Student: The target is hydrogenase maturation factor HypA from a Deltaproteobacteria bacterium: MHEFSLAQSVVETVLQVAAQHGASAVEEVNLEVGEVALVNMQQLEWHIRMLTQDTLADGARLSWTSVPATILCLECGYQGEVRHRELDPSSHWEMPIFECPACESPNTRILSGRELRIVDIQARFPQEREADNA

The starting binder is this nanobody: QVQLQESGGGLVQAGGSLRLSCAASGSISSFKSMDWDRQAPGKQRELVATITSGGSTNYADSVKGRFTISRDNAKNTVYLQMNSLKPEDTAVYYCNAKKRVRDGLLLGYWGQGTQVTVSS

Predicted structure:
Amino acid sequence: MHEFSLAQSVVETVLQVAAQHGASAVEEVNLEVGEVALVNMQQLEWHIRMLTQDTLADGARLSWTSVPATILCLECGYQGEVRHRELDPSSHWEMPIFECPACESPNTRILSGRELRIVDIQARFPQEREADNA
Amino acid sequence: QVQLQESGGGLVQAGGSLRLSCAASGSISSFKSMDWDRQAPGKQRELVATITSGGSTNYADSVKGRFTISRDNAKNTVYLQMNSLKPEDTAVYYCNAKKRVRDGLLLGYWGQGTQVTVSS
Repeated sequence: MHEFSLAQSVVETVLQVAAQHGASAVEEVNLEVGEVALVNMQQLEWHIRMLTQDTLADGARLSWTSVPATILCLECGYQGEVRHRELDPSSHWEMPIFECPACESPNTRILSGRELRIVDIQARFPQEREADNA
Repeated sequence: QVQLQESGGGLVQAGGSLRLSCAASGSISSFKSMDWDRQAPGKQRELVATITSGGSTNYADSVKGRFTISRDNAKNTVYLQMNSLKPEDTAVYYCNAKKRVRDGLLLGYWGQGTQVTVSS
């Protein structure tokens, strides 16, 4: 279960950070997902929601952005992001092109784009004035 | 622990101006960025303006040329000058501060918000 293991890692990190910094709730978790990470985001979200029940992150909104893959061209030395081709104008689906953007050689290696990472966590913290008045 | 308190909201006529303040309980120079976000009733919270620790600013297209974000490190305060206000600017405005807590990971701190109402 690829998505379940990713969800466990995400939730463990979110809860550890929230607890270490004294948060009372986690409201949002923002991710970056490499375009070739092969992650089903609907399944990932479902697992995260289940793992966060009754925790500081219960009900937190999950948001994510796709990050372009990067390549190294073995012919000309280009190193950078890939280009994309629109496959379906009606759905705006795009596919990464792994031919070099500079010299069009297919002799390239993927340097990044297979990872998922947490970019930021939005949290709520206890209020000192509220504690004084409670 | 960091606390953020917004102020300066209120009721104003279309075309008017307001200046929002976000006072921090800690040094704002330690944050990677500070933002103003807003949330209108029934809508998702949206980024309005951001200012980085290096002083770079960015704005949502809907407010460019009308709103200015700035900061005063000595007062630990971030400001949002809002000019030429429109009824569409009506929302609760939130201050958000982001601090690096691990390699590549930011933790965001939210203020409680201040209401801005722009009447036509």

Where do they meet?

Tutor: Mainly along the target's R117 to A123 strand, the loop carrying F125, and a helix bearing T13, Q16, V17, Q20 and H21. The binder's CDR3 loop lies against that strand. Numbering is sequential along each chain, not an antibody scheme. Every structure and outcome here comes from computational prediction, not laboratory measurement.

Student: With that design as the baseline, what's the likely effect of the binder edit L107V?

Tutor: Likely a large loss in binding. L107, in CDR3, nestles against target H21, I121 and F125, and with valine no reliable pose emerges. The shorter, branched side chain probably cannot bridge helix, strand and loop as leucine does.

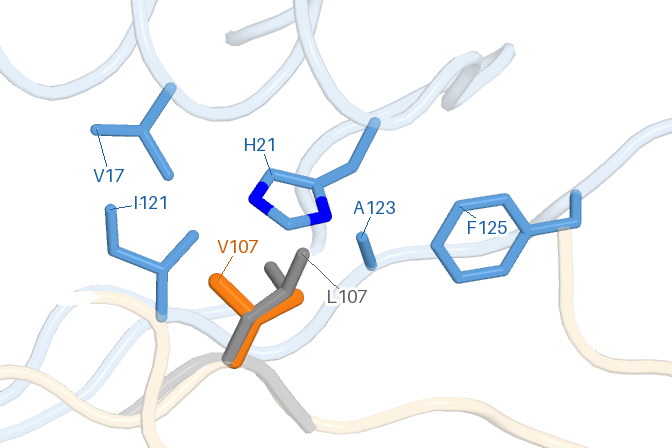
L107V near target H21, I121 and F125, with the old side chain gray, the new one orange and target residues blue. The close-ups each come from a single predicted structure, whose polar contacts are dashed; the text goes by what most predictions agree on, which may be fewer bonds.

Student: Would R102N hurt the binder's grip on the target?

Tutor: Yes, it is predicted to weaken binding. In CDR3, R102 hydrogen-bonds to target Q16 and rests on V17, whereas asparagine only grazes Q20. Binder L105 picks up V17, but G104 loses its bond to target R117, and W110 its packing on target Q122. Arginine's reach and polar tip may suit this helix.

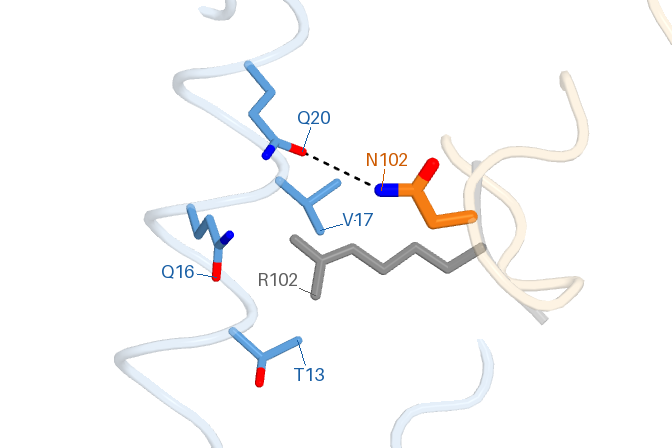
R102N beside target T13, Q16, V17 and Q20.

Student: Gain, loss or no change from V101Q with L106I?

Tutor: A predicted loss. In the baseline's CDR3, V101 touches target H21, and the L106 backbone pairs with target V119 and I121. This candidate cannot be placed with confidence, so its contacts can't tell us which edit is responsible.

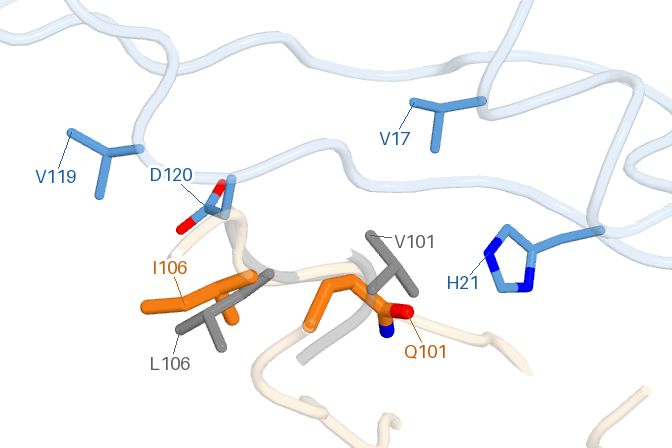
V101Q and L106I with target V17, H21, V119 and D120.

Student: Does L106F weaken binding?

Tutor: No, predicted binding looks unaffected, and the baseline stays. Phenylalanine keeps the backbone hydrogen bonds to target V119 and I121, which need no particular side-chain atoms. A new bond from binder Q112 to target Q127 brings no evident benefit.

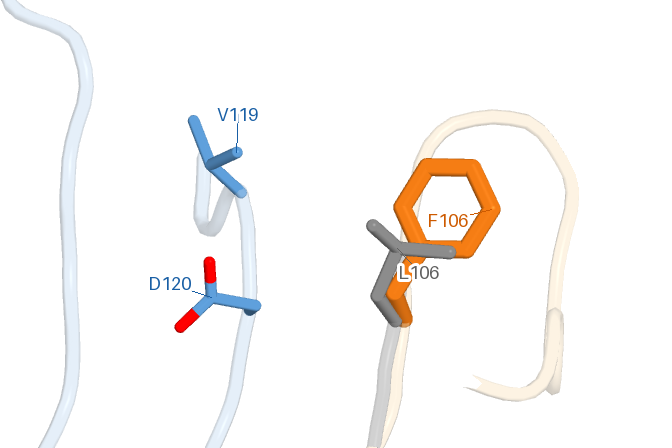
L106F beside target V119 and D120.

Student: Would L106A make a stronger or a weaker candidate?

Tutor: Stronger, the prediction suggests, so it becomes the baseline. Alanine makes the same backbone bonds to target V119 and I121 as leucine. Bulk seems unnecessary here, though the contacts don't explain the gain.

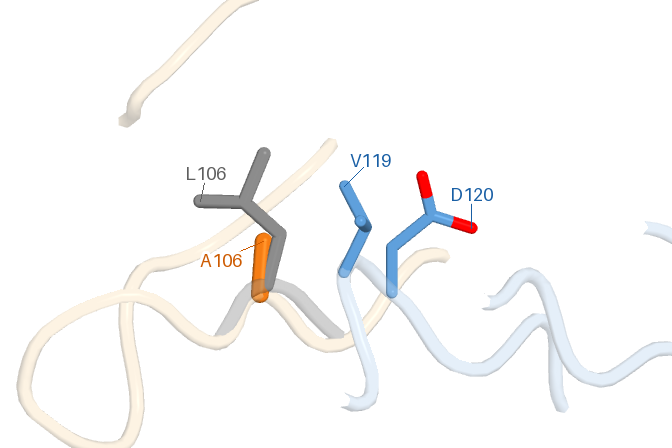
L106A beside target V119 and D120.

Student: What's the likely effect of L107N with Y109F?

Tutor: Likely a loss in binding. The binder adopts a different pose, where N107 touches target F125 and bonds to its backbone but lacks leucine's contacts with H21 and I121. Y109, also in CDR3, leans on target F125, while F109 finds no lasting partner. Losing hydrophobic packing at 107 is a plausible cause, but either edit could contribute.

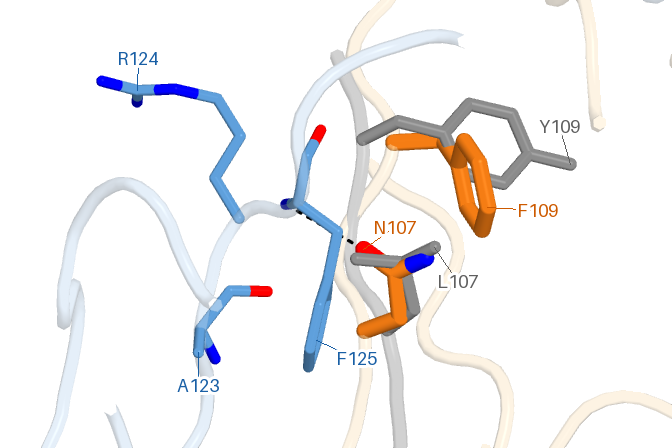
L107N and Y109F near target A123, R124 and F125, with the old binder laid onto the new pose.

Student: Would R102L with L105T hurt the binder's grip?

Tutor: Yes, binding is expected to weaken. In this baseline R102 only brushes the target helix, and leucine there settles on V17. L105, in CDR3, lies against target I118, D120 and I121; threonine keeps just I118, adding a bond to its backbone. Binder Q3 also gains contact with target E128. The narrower packing at 105 may outweigh these additions, though the edits aren't separated.

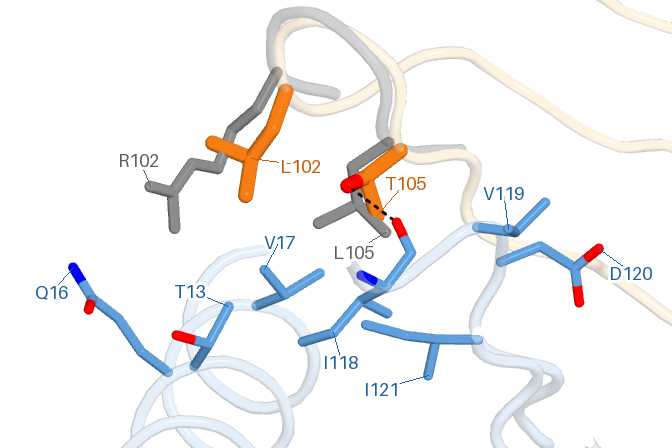
R102L and L105T with target T13, Q16, V17 and I118 to I121.

Student: Gain, loss or no change from L105G?

Tutor: A large predicted loss. Leucine's packing against target I118, D120 and I121 shrinks to a glancing touch on I118 and V119, and neighbouring binder G104 loses its bond to target R117. This suggests that a substantial hydrophobic side chain anchors this part of the loop, which glycine may also make more flexible.

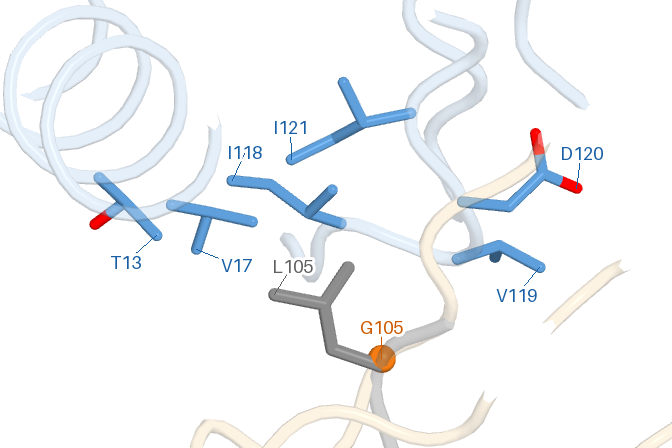
L105G with target T13, V17 and I118 to I121.

Student: Does G104W with A106D weaken binding?

Tutor: Yes, in the prediction it does. G104, in CDR3, bonds to target R117 through its backbone, and tryptophan trades that bond for packing on R117. D106 preserves the pairing with target V119 and I121. Elsewhere, binder K98 gains a salt bridge to target D120 and L105 reaches target V119, while Q1 leaves target F125. The lost bond could matter, as could placing an acid near D120.

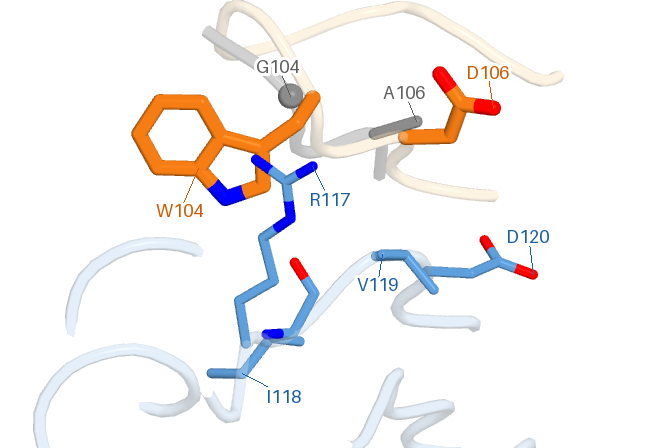
G104W and A106D along target R117 to D120.

Student: Would N96F with G108D make a stronger or a weaker candidate?

Tutor: Far weaker, by prediction. Both sit in CDR3, where N96 hydrogen-bonds to target Q122 and the G108 backbone pairs with target I121 and A123. The candidate has no dependable pose. Phenylalanine's side chain cannot make asparagine's bond, and aspartate may crowd the paired strands, but their shares are unknown.

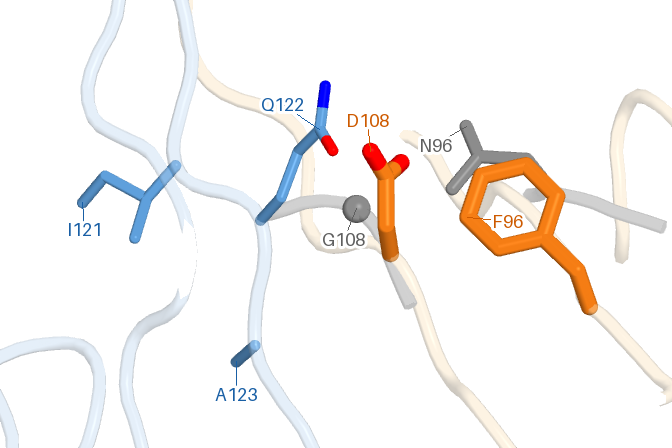
N96F and G108D with target I121, Q122 and A123.

Student: What's the likely effect of V101F?

Tutor: Likely a loss in binding. Valine and phenylalanine both rest against target V17 and H21, and binder W110 even gains a bond to target E27, so the contacts don't account for it. Perhaps a compact side chain fits the helix more comfortably.

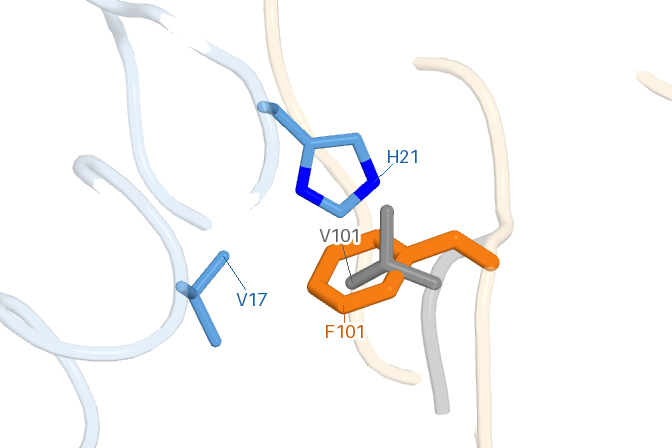
V101F against target V17 and H21.

Student: Would G104T with L107G hurt the binder's grip?

Tutor: Yes, modelled binding weakens greatly. G107 merely skims target Q122, A123 and F125, lacking leucine's packing, and the pose shifts so that residue 104 bonds to the backbone of target I121 instead of to R117. Binder N96 loses target Q122, L105 loses I118, and Q1 loses F125. New contacts, including a salt bridge from binder R100 to target D120, don't compensate. This fits the L107V result, although G104T may contribute.

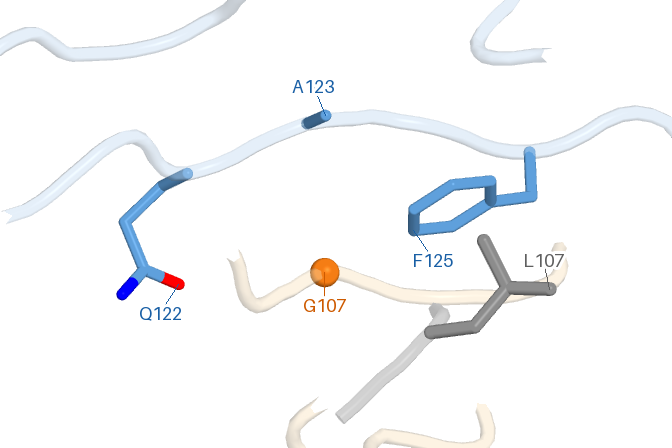
L107G near target Q122, A123 and F125, with the old binder laid onto the new pose.

Student: Gain, loss or no change from K32R with Y109W?

Tutor: A predicted gain, and both edits join L106A in the baseline. K32, in CDR1, hardly reaches target V119, and arginine there has no consistent contact. W109 sits against target F125, as tyrosine does. Its broader ring may cover F125 better, but neither edit appears alone, so neither can take the credit.

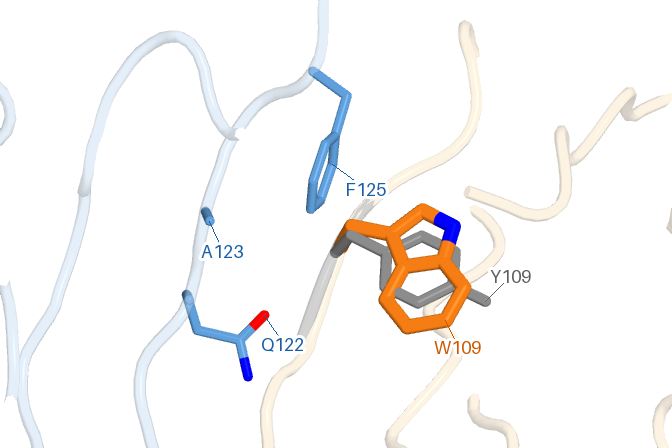
Y109W with target Q122, A123 and F125.

Student: Does L107D with G108F weaken binding?

Tutor: Yes, predicted binding falls sharply. The pose changes: D107 bonds to target Q122, while F108 takes over leucine's partners H21, I121 and F125, plus V17 and A123. Its backbone still pairs with target I121 but no longer with A123. Apparently, covering that hydrophobic patch from another position doesn't replace the original arrangement.

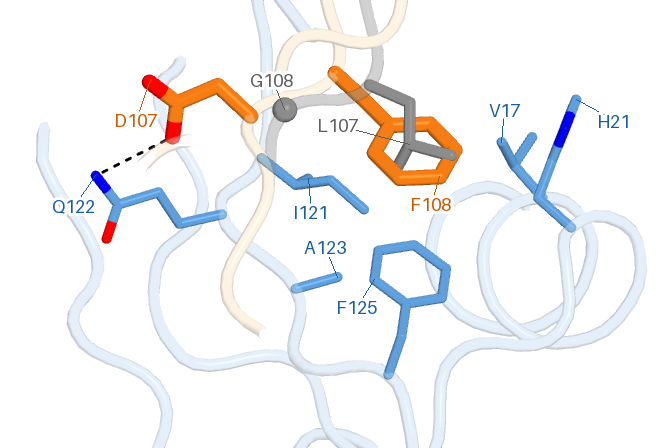
L107D and G108F with target V17, H21, I121, Q122, A123 and F125.

Student: Would A106L with G108E make a stronger or a weaker candidate?

Tutor: Much weaker, the prediction says. In the baseline these positions pair with the backbone of target V119, I121 and A123; the candidate finds no convincing placement. Since leucine at 106 supports that pairing in the starting design, suspicion falls mainly on G108E, though undoing L106A probably costs something too.

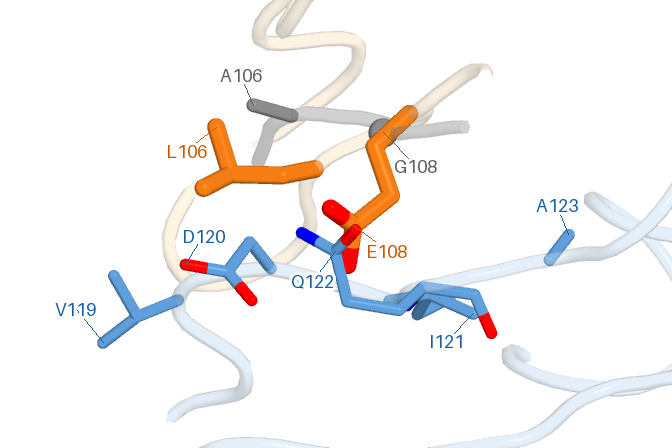
A106L and G108E along target V119 to A123, with the candidate laid onto the earlier design's pose.

Student: What's the likely effect of L105Y with A106K?

Tutor: Likely a large loss in binding. The baseline has L105 against target I118, D120 and I121, and A106 paired with the strand, but the candidate's pose is too uncertain to read. Tyrosine may be too bulky, or lysine poorly accommodated; the result can't distinguish them.

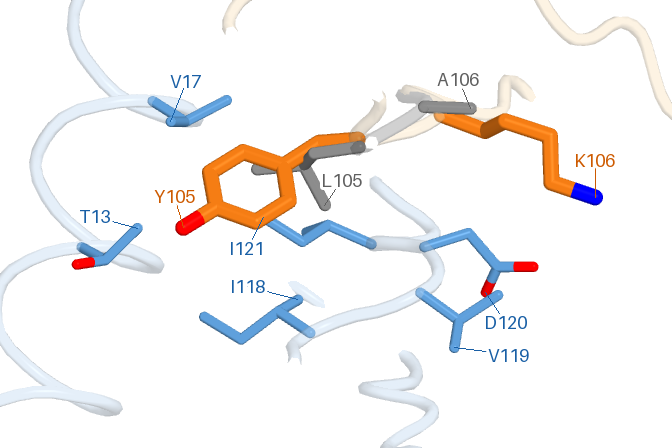
L105Y and A106K with target T13, V17 and I118 to I121.

Student: Would G108Y hurt the binder's grip?

Tutor: Yes, it is predicted to weaken binding severely. Glycine pairs with the backbone of target I121 and A123, and tyrosine alone is enough to leave no trustworthy pose. Along with the candidates carrying aspartate, phenylalanine or glutamate here, this suggests the pairing needs glycine's small size or backbone freedom.

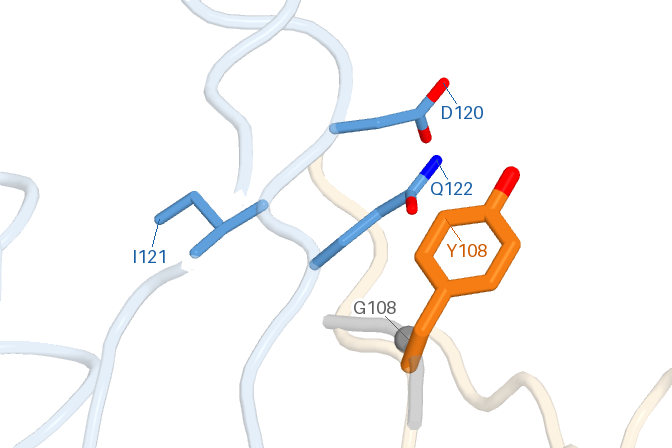
G108Y beside target D120, I121 and Q122.

Student: Which design comes out best overall?

Tutor: The one carrying K32R, L106A and Y109W. Its predicted binding is far better than the starting design's, with moderate confidence in the interface. Its sequence is: QVQLQESGGGLVQAGGSLRLSCAASGSISSFRSMDWDRQAPGKQRELVATITSGGSTNYADSVKGRFTISRDNAKNTVYLQMNSLKPEDTAVYYCNAKKRVRDGLALGWWGQGTQVTVSS

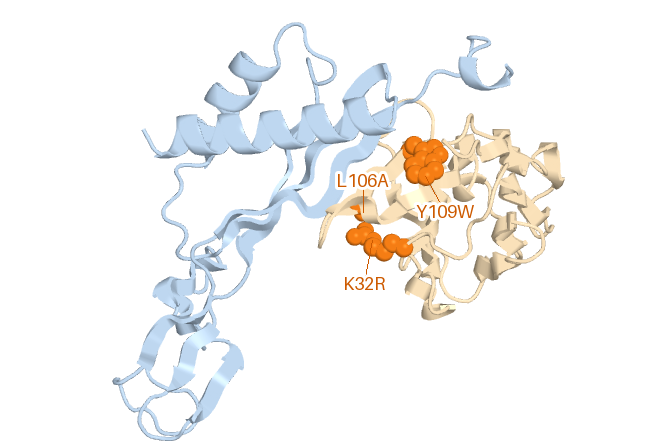
The whole final complex, with the target pale blue, the binder pale orange and side chains that differ from the start as orange spheres.

Student: So what does this target want from a binder?

Tutor: The predictions favor a CDR3 whose backbone at 106 and 108 pairs with target V119, I121 and A123, with alanine at 106 and glycine at 108. They favor leucine at 105, against target I118, D120 and I121, and at 107, against target H21, I121 and F125.

Around that core, they favor compact V101 and long, polar R102 on the target helix, and an aromatic residue at 109 on target F125, with tryptophan doing best in company with R32. Binder N96 and G104 seem worth keeping for their bonds to target Q122 and R117, though that evidence comes from paired edits. They argue against adding a side chain at 108, shrinking either leucine or making it polar, and enlarging 101, even when new contacts appear elsewhere.